# Design review: a minibinder against Cas8c/Csd1

The target was the CRISPR-associated protein Cas8c/Csd1, subtype I-C/Dvulg, from Lachnospiraceae.

Target sequence: MSLNEESRNRDYLYGRLLAMADRIEYRTFDRDEDGKRVTNAKRYMNAFAQHPYQTWKVLEERIQPYLQKLDIKERNSYNKTLDEIYELFDEKEFTNNDRLEGLYLLGYHSQSYELKYRPKKAEEEKE

Starting binder sequence: MSERFAGAPPADVAALIVLMEALRGPDGPERFARLYQQAVAAGIINPRRFLRFLRRVRDEAPPEERELYDEAIRIVESLQ

In silico complex, binder last:
Amino acid sequence: MSLNEESRNRDYLYGRLLAMADRIEYRTFDRDEDGKRVTNAKRYMNAFAQHPYQTWKVLEERIQPYLQKLDIKERNSYNKTLDEIYELFDEKEFTNNDRLEGLYLLGYHSQSYELKYRPKKAEEEKE
Amino acid sequence: MSERFAGAPPADVAALIVLMEALRGPDGPERFARLYQQAVAAGIINPRRFLRFLRRVRDEAPPEERELYDEAIRIVESLQ
Repeated sequence: MSLNEESRNRDYLYGRLLAMADRIEYRTFDRDEDGKRVTNAKRYMNAFAQHPYQTWKVLEERIQPYLQKLDIKERNSYNKTLDEIYELFDEKEFTNNDRLEGLYLLGYHSQSYELKYRPKKAEEEKE
Repeated sequence: MSERFAGAPPADVAALIVLMEALRGPDGPERFARLYQQAVAAGIINPRRFLRFLRRVRDEAPPEERELYDEAIRIVESLQ
């Protein structure tokens, strides 16, 4: 039901990481900040594409306080997803800092879409 | 937008979004084809499944958008 294609492609996996960083921070924003604040993931997106390993080390540190603000169930769910992504990386590919190409956008959007529809566990909002 | 793709795998929805944005841009067909081929080679897109999804999206699209989806379908078919 989630991401069935578990690609091990480096660029795709980094795209998934970027989406996780974006979601974790965004989930802590107040409603009145909608559209006014930019997550660190979006702020560093260009740097991330150019230097993914180095930029991820920054982003990973920056999202930790936001993870701590989330309730335990949500935090555990995101940490589990992050661990699953790390397990898919080959060690050499994780440390490969070369520029990302277009596949990282596919990873980003796939993970973002899954996250948007994950947490409802069958909420029938009504509509 | 993304809600009308219910039932499709997230990878196919993401691919549709990214590939159609590429097709709308400069050198659209070339950029679409290159990214599509990369995604297939990486195992992210299943060609048969994606083509079926693309055809369904095309059939549900407003008439004024169908030509662009038809172009995308032609590219995917030519790369089979």

Every structure and binding effect described here was predicted by computation, and none was measured.

## 1. Ala14Gly + Ile44Asn

The Ala14Gly + Ile44Asn design was expected to bind far more weakly than the parent sequence, here the starting binder. Binder Ala14, in helix 1, had rested against target His109 and Ser110, and loop residue Ile44 against target Ser7, Tyr12 and Leu103. No reliable bound arrangement emerged. Polar asparagine probably suited that largely hydrophobic patch poorly, although the changes were not separated.

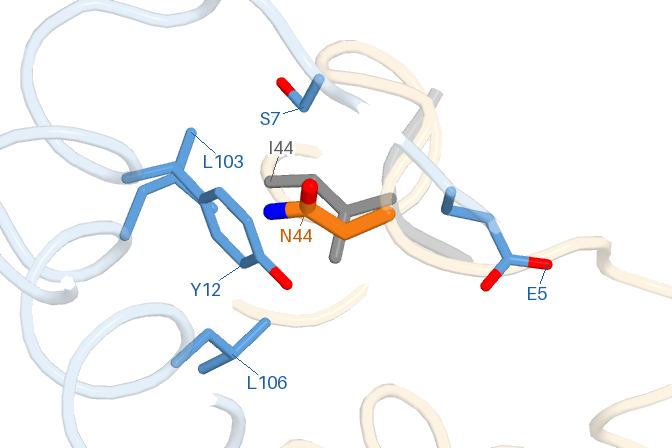
Ile44Asn overlaid on the parent's pose near target Ser7, Tyr12 and Leu103, with the old side chain gray, the new one orange and target residues blue. Here and below, any dashes link polar atoms that lie close in one sampled model; only those that persist from model to model count as bonds in the text.

## 2. Glu3Met + Ala39Met

Glu3Met + Ala39Met was predicted to come out far behind the parent sequence. Binder Glu3 had made no lasting contact, while Ala39 in helix 2 had grazed target Leu103 and Leu106. The design could not be placed with confidence, perhaps because methionine needed more room than position 39 offered.

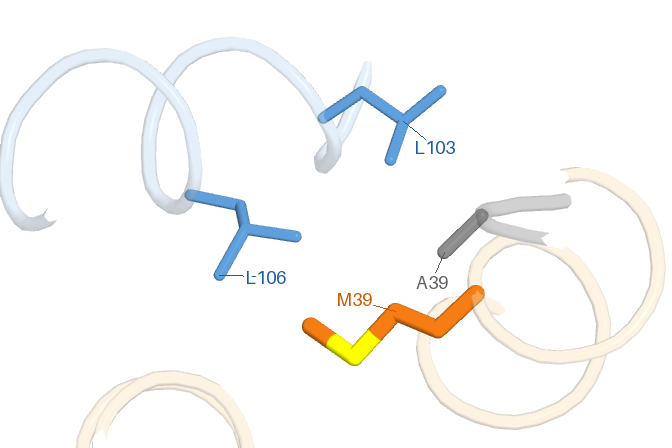
Ala39Met beside target Leu103 and Leu106.

## 3. Ala14Glu + Ile44Leu

Carrying Ala14Glu + Ile44Leu, the binder formed a far weaker modelled interaction than the parent sequence. Its placement was uncertain, but a long, charged glutamate plausibly crowded target His109 and Ser110. Leucine kept binder position 44 hydrophobic while shifting its branch point, with an effect that could not be isolated.

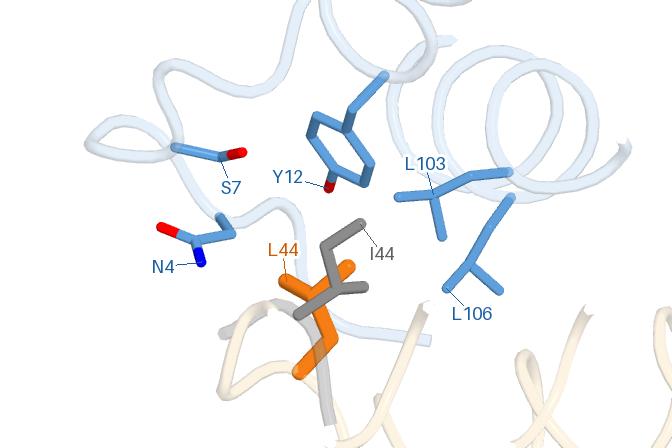
Ile44Leu near target Ser7, Tyr12 and Leu103.

## 4. Leu35Ile + Arg49Gln

Predicted affinity after Leu35Ile + Arg49Gln stood far below that of the parent sequence. Binder Leu35 in helix 2 had lain against target Gly102, Leu103 and Leu106, whereas Arg49 in helix 3 had no consistent partner. No dependable complex resulted. Isoleucine, which branches nearer the backbone, may have fitted less well, and the lost charge may also have mattered.

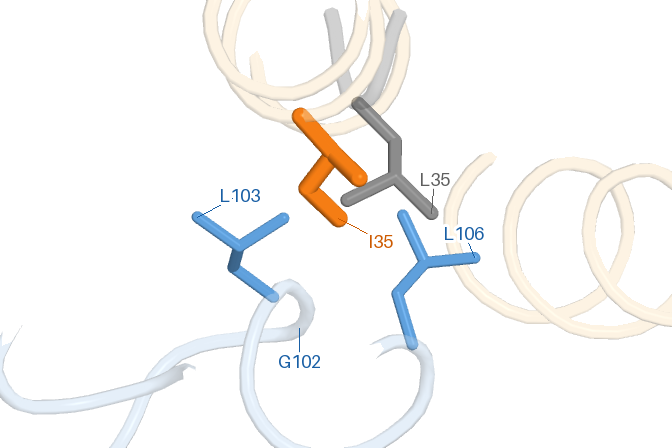
Leu35Ile beside target Gly102, Leu103 and Leu106.

## 5. Ala6Arg + Val18Met

Ala6Arg + Val18Met sharply reduced predicted binding relative to the parent sequence. Binder Ala6, in a loop, had no stable contact, but Val18 in helix 1 had nestled against target Leu105, Leu106 and His109. The new contacts were unresolved; methionine may have been too long for the space valine filled.

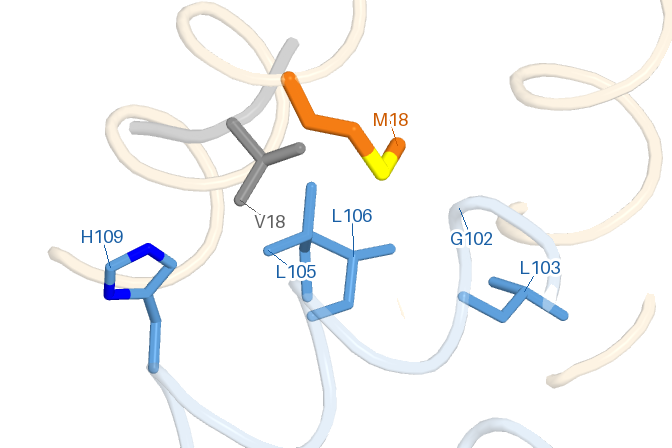
Val18Met near target Leu105, Leu106 and His109.

## 6. Pro9Ser + Leu16Ala

The Pro9Ser + Leu16Ala design was expected to bind far more tightly than the parent sequence, and it became the new parent. Neither original residue had engaged the target steadily. Binder Ser9 now only brushed target Asn4, and Ala16 still had no partner.

The gains lay elsewhere: binder Arg4 settled against target Tyr117, binder Phe5 made a backbone hydrogen bond to target Tyr113, and binder Ile17 met target His109. Removing a rigid loop proline, trimming a helix 1 leucine, or both may have let the binder's N-terminal region sit closer.

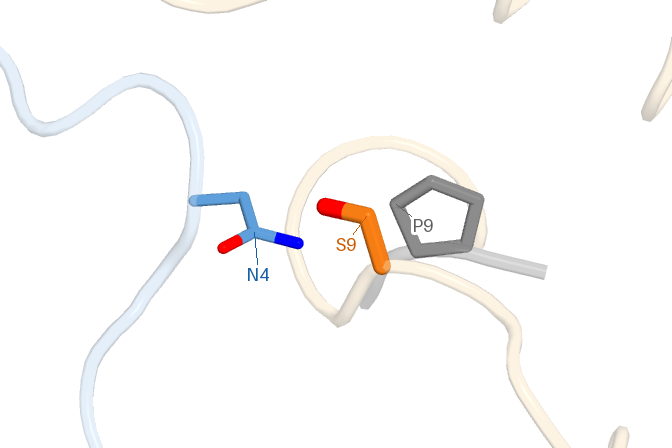
Pro9Ser beside target Asn4.

## 7. Arg4Trp + Ala11Leu

Arg4Trp + Ala11Leu was predicted to fall far behind the new parent sequence. Binder Arg4 had leaned on target Tyr117, and binder Ala11 had formed a backbone hydrogen bond to target Ser110. No convincing binding mode remained. Leucine may have pushed helix 1 out of bonding range, or rigid tryptophan may have replaced flexible arginine poorly.

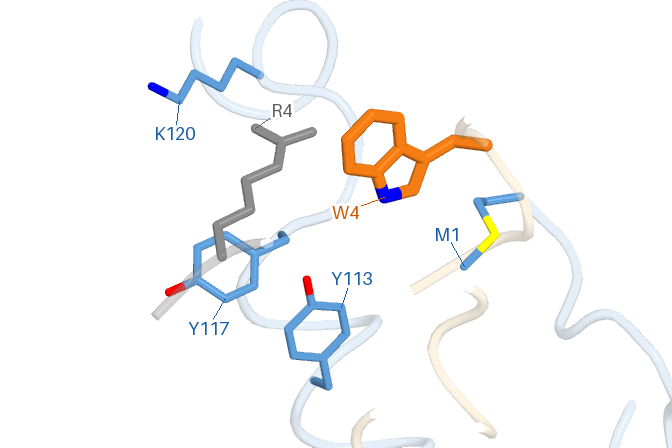
Arg4Trp overlaid on the parent's pose near target Tyr113 and Tyr117.

## 8. Val13Leu + Ala14Asn

With Val13Leu + Ala14Asn, the computed interaction was far weaker than that of the parent sequence. Binder Val13 had contacted target Tyr113, and binder Ala14 had sat against target Leu106, His109 and Ser110. Both replacements added bulk to helix 1, suggesting crowding, though the resulting geometry was unreliable.

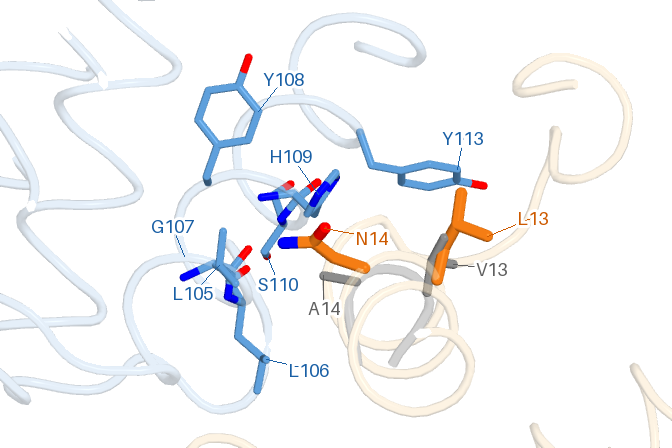
Val13Leu + Ala14Asn overlaid on the parent's pose near target Leu106, His109, Ser110 and Tyr113.

## 9. Ser2Met + Ala15Val

Modelled affinity after Ser2Met + Ala15Val lay far below that of the parent sequence. Binder Ser2 had made a backbone hydrogen bond to target Tyr117, and binder Ala15 had skimmed target Leu106. The design found no clear placement. Methionine could in principle have kept a backbone bond, so valine, bulkier than alanine and less favorable in helices, seemed the likelier cause.

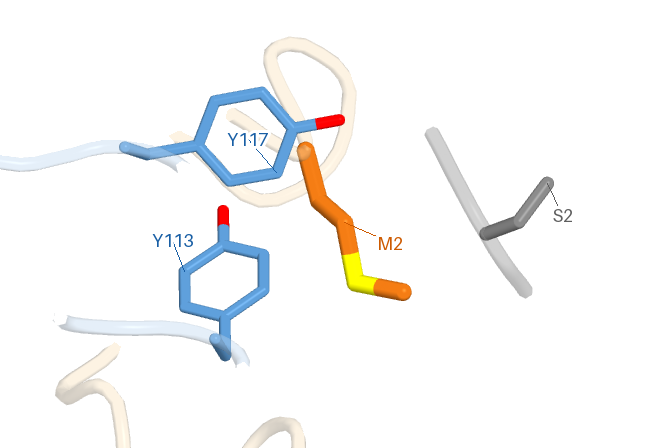
Ser2Met overlaid on the parent's pose near target Tyr113 and Tyr117.

## 10. Val18Ile + Ile44Glu

Val18Ile + Ile44Glu greatly weakened predicted binding compared with the parent sequence. Binder Ile44 had covered target Tyr12 and Leu103, where burying a charge would probably have been costly. Isoleucine at binder position 18 also added bulk facing target Leu105, Leu106 and His109. The complex was too uncertain to show either effect.

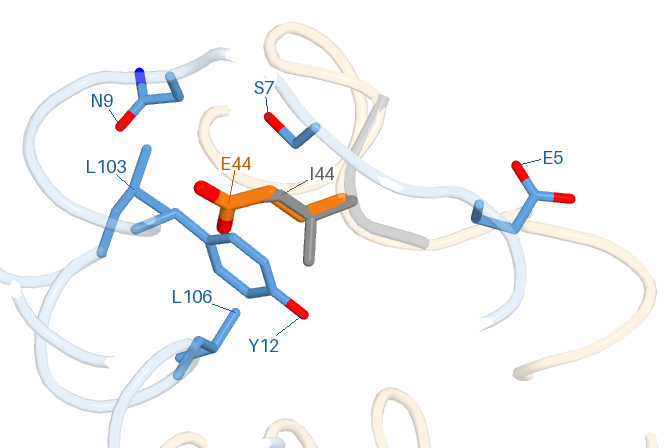
Ile44Glu overlaid on the parent's pose near target Tyr12 and Leu103.

## 11. Glu3Pro + Leu35Phe

The Glu3Pro + Leu35Phe design was expected to hold the target far more loosely than the parent sequence. Binder Glu3 had lightly touched target Tyr113 and Tyr117, while binder Leu35 had fitted against target Gly102, Leu103 and Leu106. No trustworthy arrangement emerged. The aromatic ring may have been too large, or proline may have constrained the N-terminal loop.

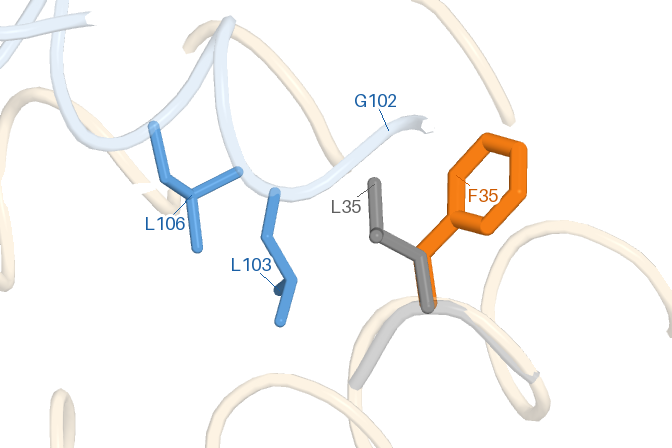
Leu35Phe overlaid on the parent's pose near target Gly102, Leu103 and Leu106.

## 12. Ala14Gly + Asn46Lys

Ala14Gly + Asn46Lys was predicted to come out ahead of the parent sequence, and both changes were carried forward. Binder loop residue Asn46 had only grazed target Glu5, whereas positively charged Lys46 formed a salt bridge with target Glu6. Binder Gly14 touched target Leu106, His109 and Ser110 more lightly than alanine had.

Binder Ala11, Ala15 and Ile44 gained packing against target Glu6, Leu106 and Ser7, respectively. Binder Leu35 lost target Leu103, and binder Arg49 lost a salt bridge with target Glu5. The new charge pair, a closer approach of helix 1, or both may have outweighed those losses. Glycine's acceptance here also pointed toward Ile44Asn as the problem in design 1, although the parents differed.

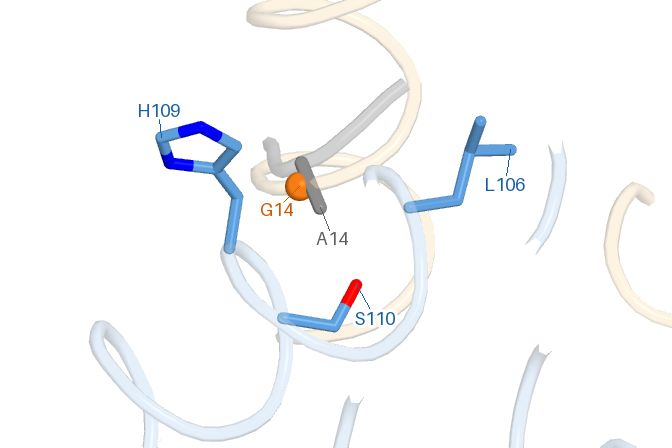
Ala14Gly beside target Leu106, His109 and Ser110.

## 13. Gly14Asp + Val18Gly

Carrying Gly14Asp + Val18Gly, the binder made a far weaker predicted interaction than the updated parent sequence. Its position on the target was unresolved. Aspartate put bulk and charge into an apparently tight site, while glycine removed the side chain that had met target Leu105, Leu106 and His109.

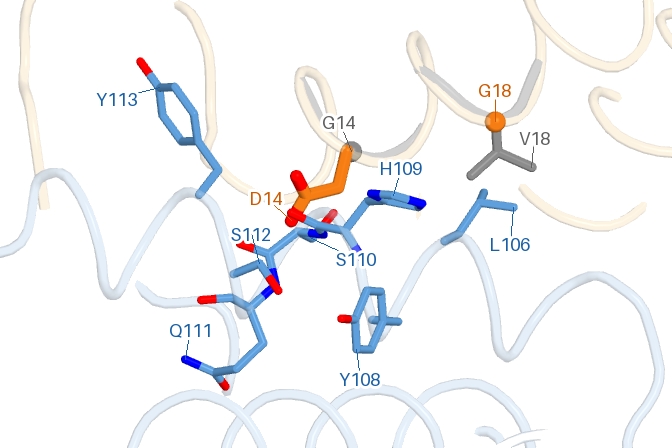
Gly14Asp + Val18Gly overlaid on the parent's pose near target Leu106, His109 and Ser110.

## 14. Pro10Met + Ile44Thr

Computed affinity after Pro10Met + Ile44Thr stood far below that of the parent sequence. Binder Pro10 had tucked against target Leu3, Tyr113 and Glu114, with a backbone hydrogen bond to Ser110. No well-defined complex remained. Methionine may have disturbed that compact fit, and threonine offered less hydrophobic surface to target Tyr12 and Leu103.

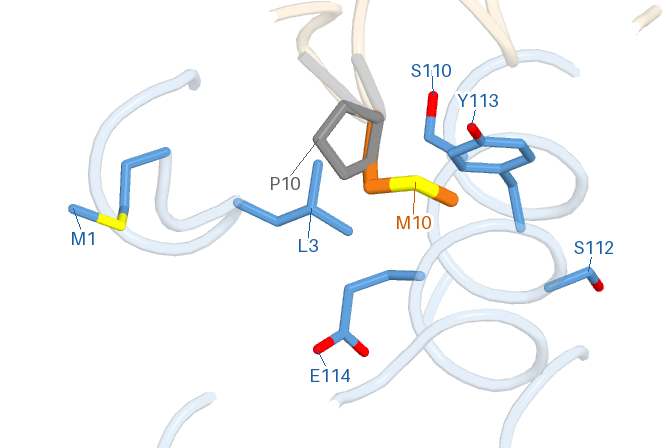
Pro10Met overlaid on the parent's pose near target Leu3, Ser110, Tyr113 and Glu114.

## 15. Ala15Glu + Leu35Ile

Ala15Glu + Leu35Ile cut predicted binding steeply from the parent sequence's level. Binder Ala15 and Leu35 had both pressed on target Leu106, an unpromising neighbor for charged glutamate. As in design 4, placement became uncertain, casting further suspicion on Leu35Ile without isolating it.

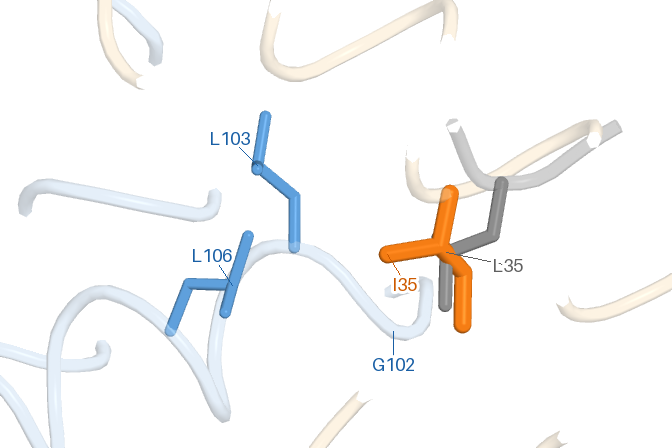
Leu35Ile near target Gly102, Leu103 and Leu106.

## 16. Ala11Leu + Ala15Val

The Ala11Leu + Ala15Val design was expected to bind far more weakly than the parent sequence. Binder Ala11 had engaged target Glu6 and Ser110, and binder Ala15 target Leu106. No secure fit was found, consistent with designs 7 and 9, where the same larger side chains may have held helix 1 away.

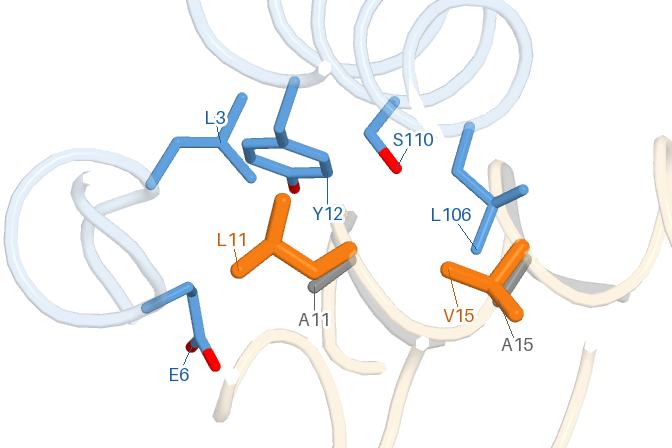
Ala11Leu + Ala15Val overlaid on the parent's pose near target Glu6, Leu106 and Ser110.

## What the predictions favored

Design 12 was best overall, carrying Pro9Ser + Ala14Gly + Leu16Ala + Asn46Lys. It was predicted to bind far better than the starting binder, with a confidently modelled interface.

Final binder sequence: MSERFAGASPADVGAAIVLMEALRGPDGPERFARLYQQAVAAGIIKPRRFLRFLRRVRDEAPPEERELYDEAIRIVESLQ

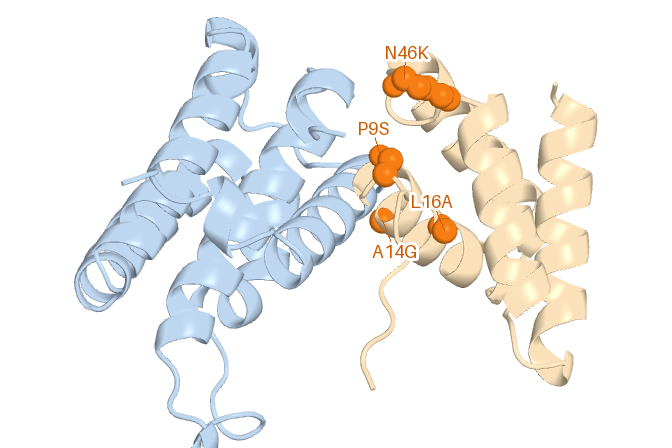
The final complex, with the target pale blue, the binder pale orange and side chains that differ from the start as orange spheres.

Because changes came in pairs, preferences at single positions remained inferences. The predictions favored a compact helix 1 face along target Leu105 to Glu114: binder Pro10, alanines at 11 and 15, glycine or alanine at 14, and hydrophobic Val13, Ile17 and Val18. They also favored aliphatic binder residues nearby, with Leu35 against target Gly102 and Leu106, and Ile44 against target Ser7, Tyr12 and Leu103.

Around that core, binder Arg4 and Phe5 engaged target Tyr117 and Tyr113, small binder Ala42 met target Ser7 and Asn9, and positive binder Lys46 and Arg49 paired with target Glu6. The predictions argued against adding bulk or negative charge to the helix 1 face, reshaping binder Val18 or Leu35, and making binder position 44 polar.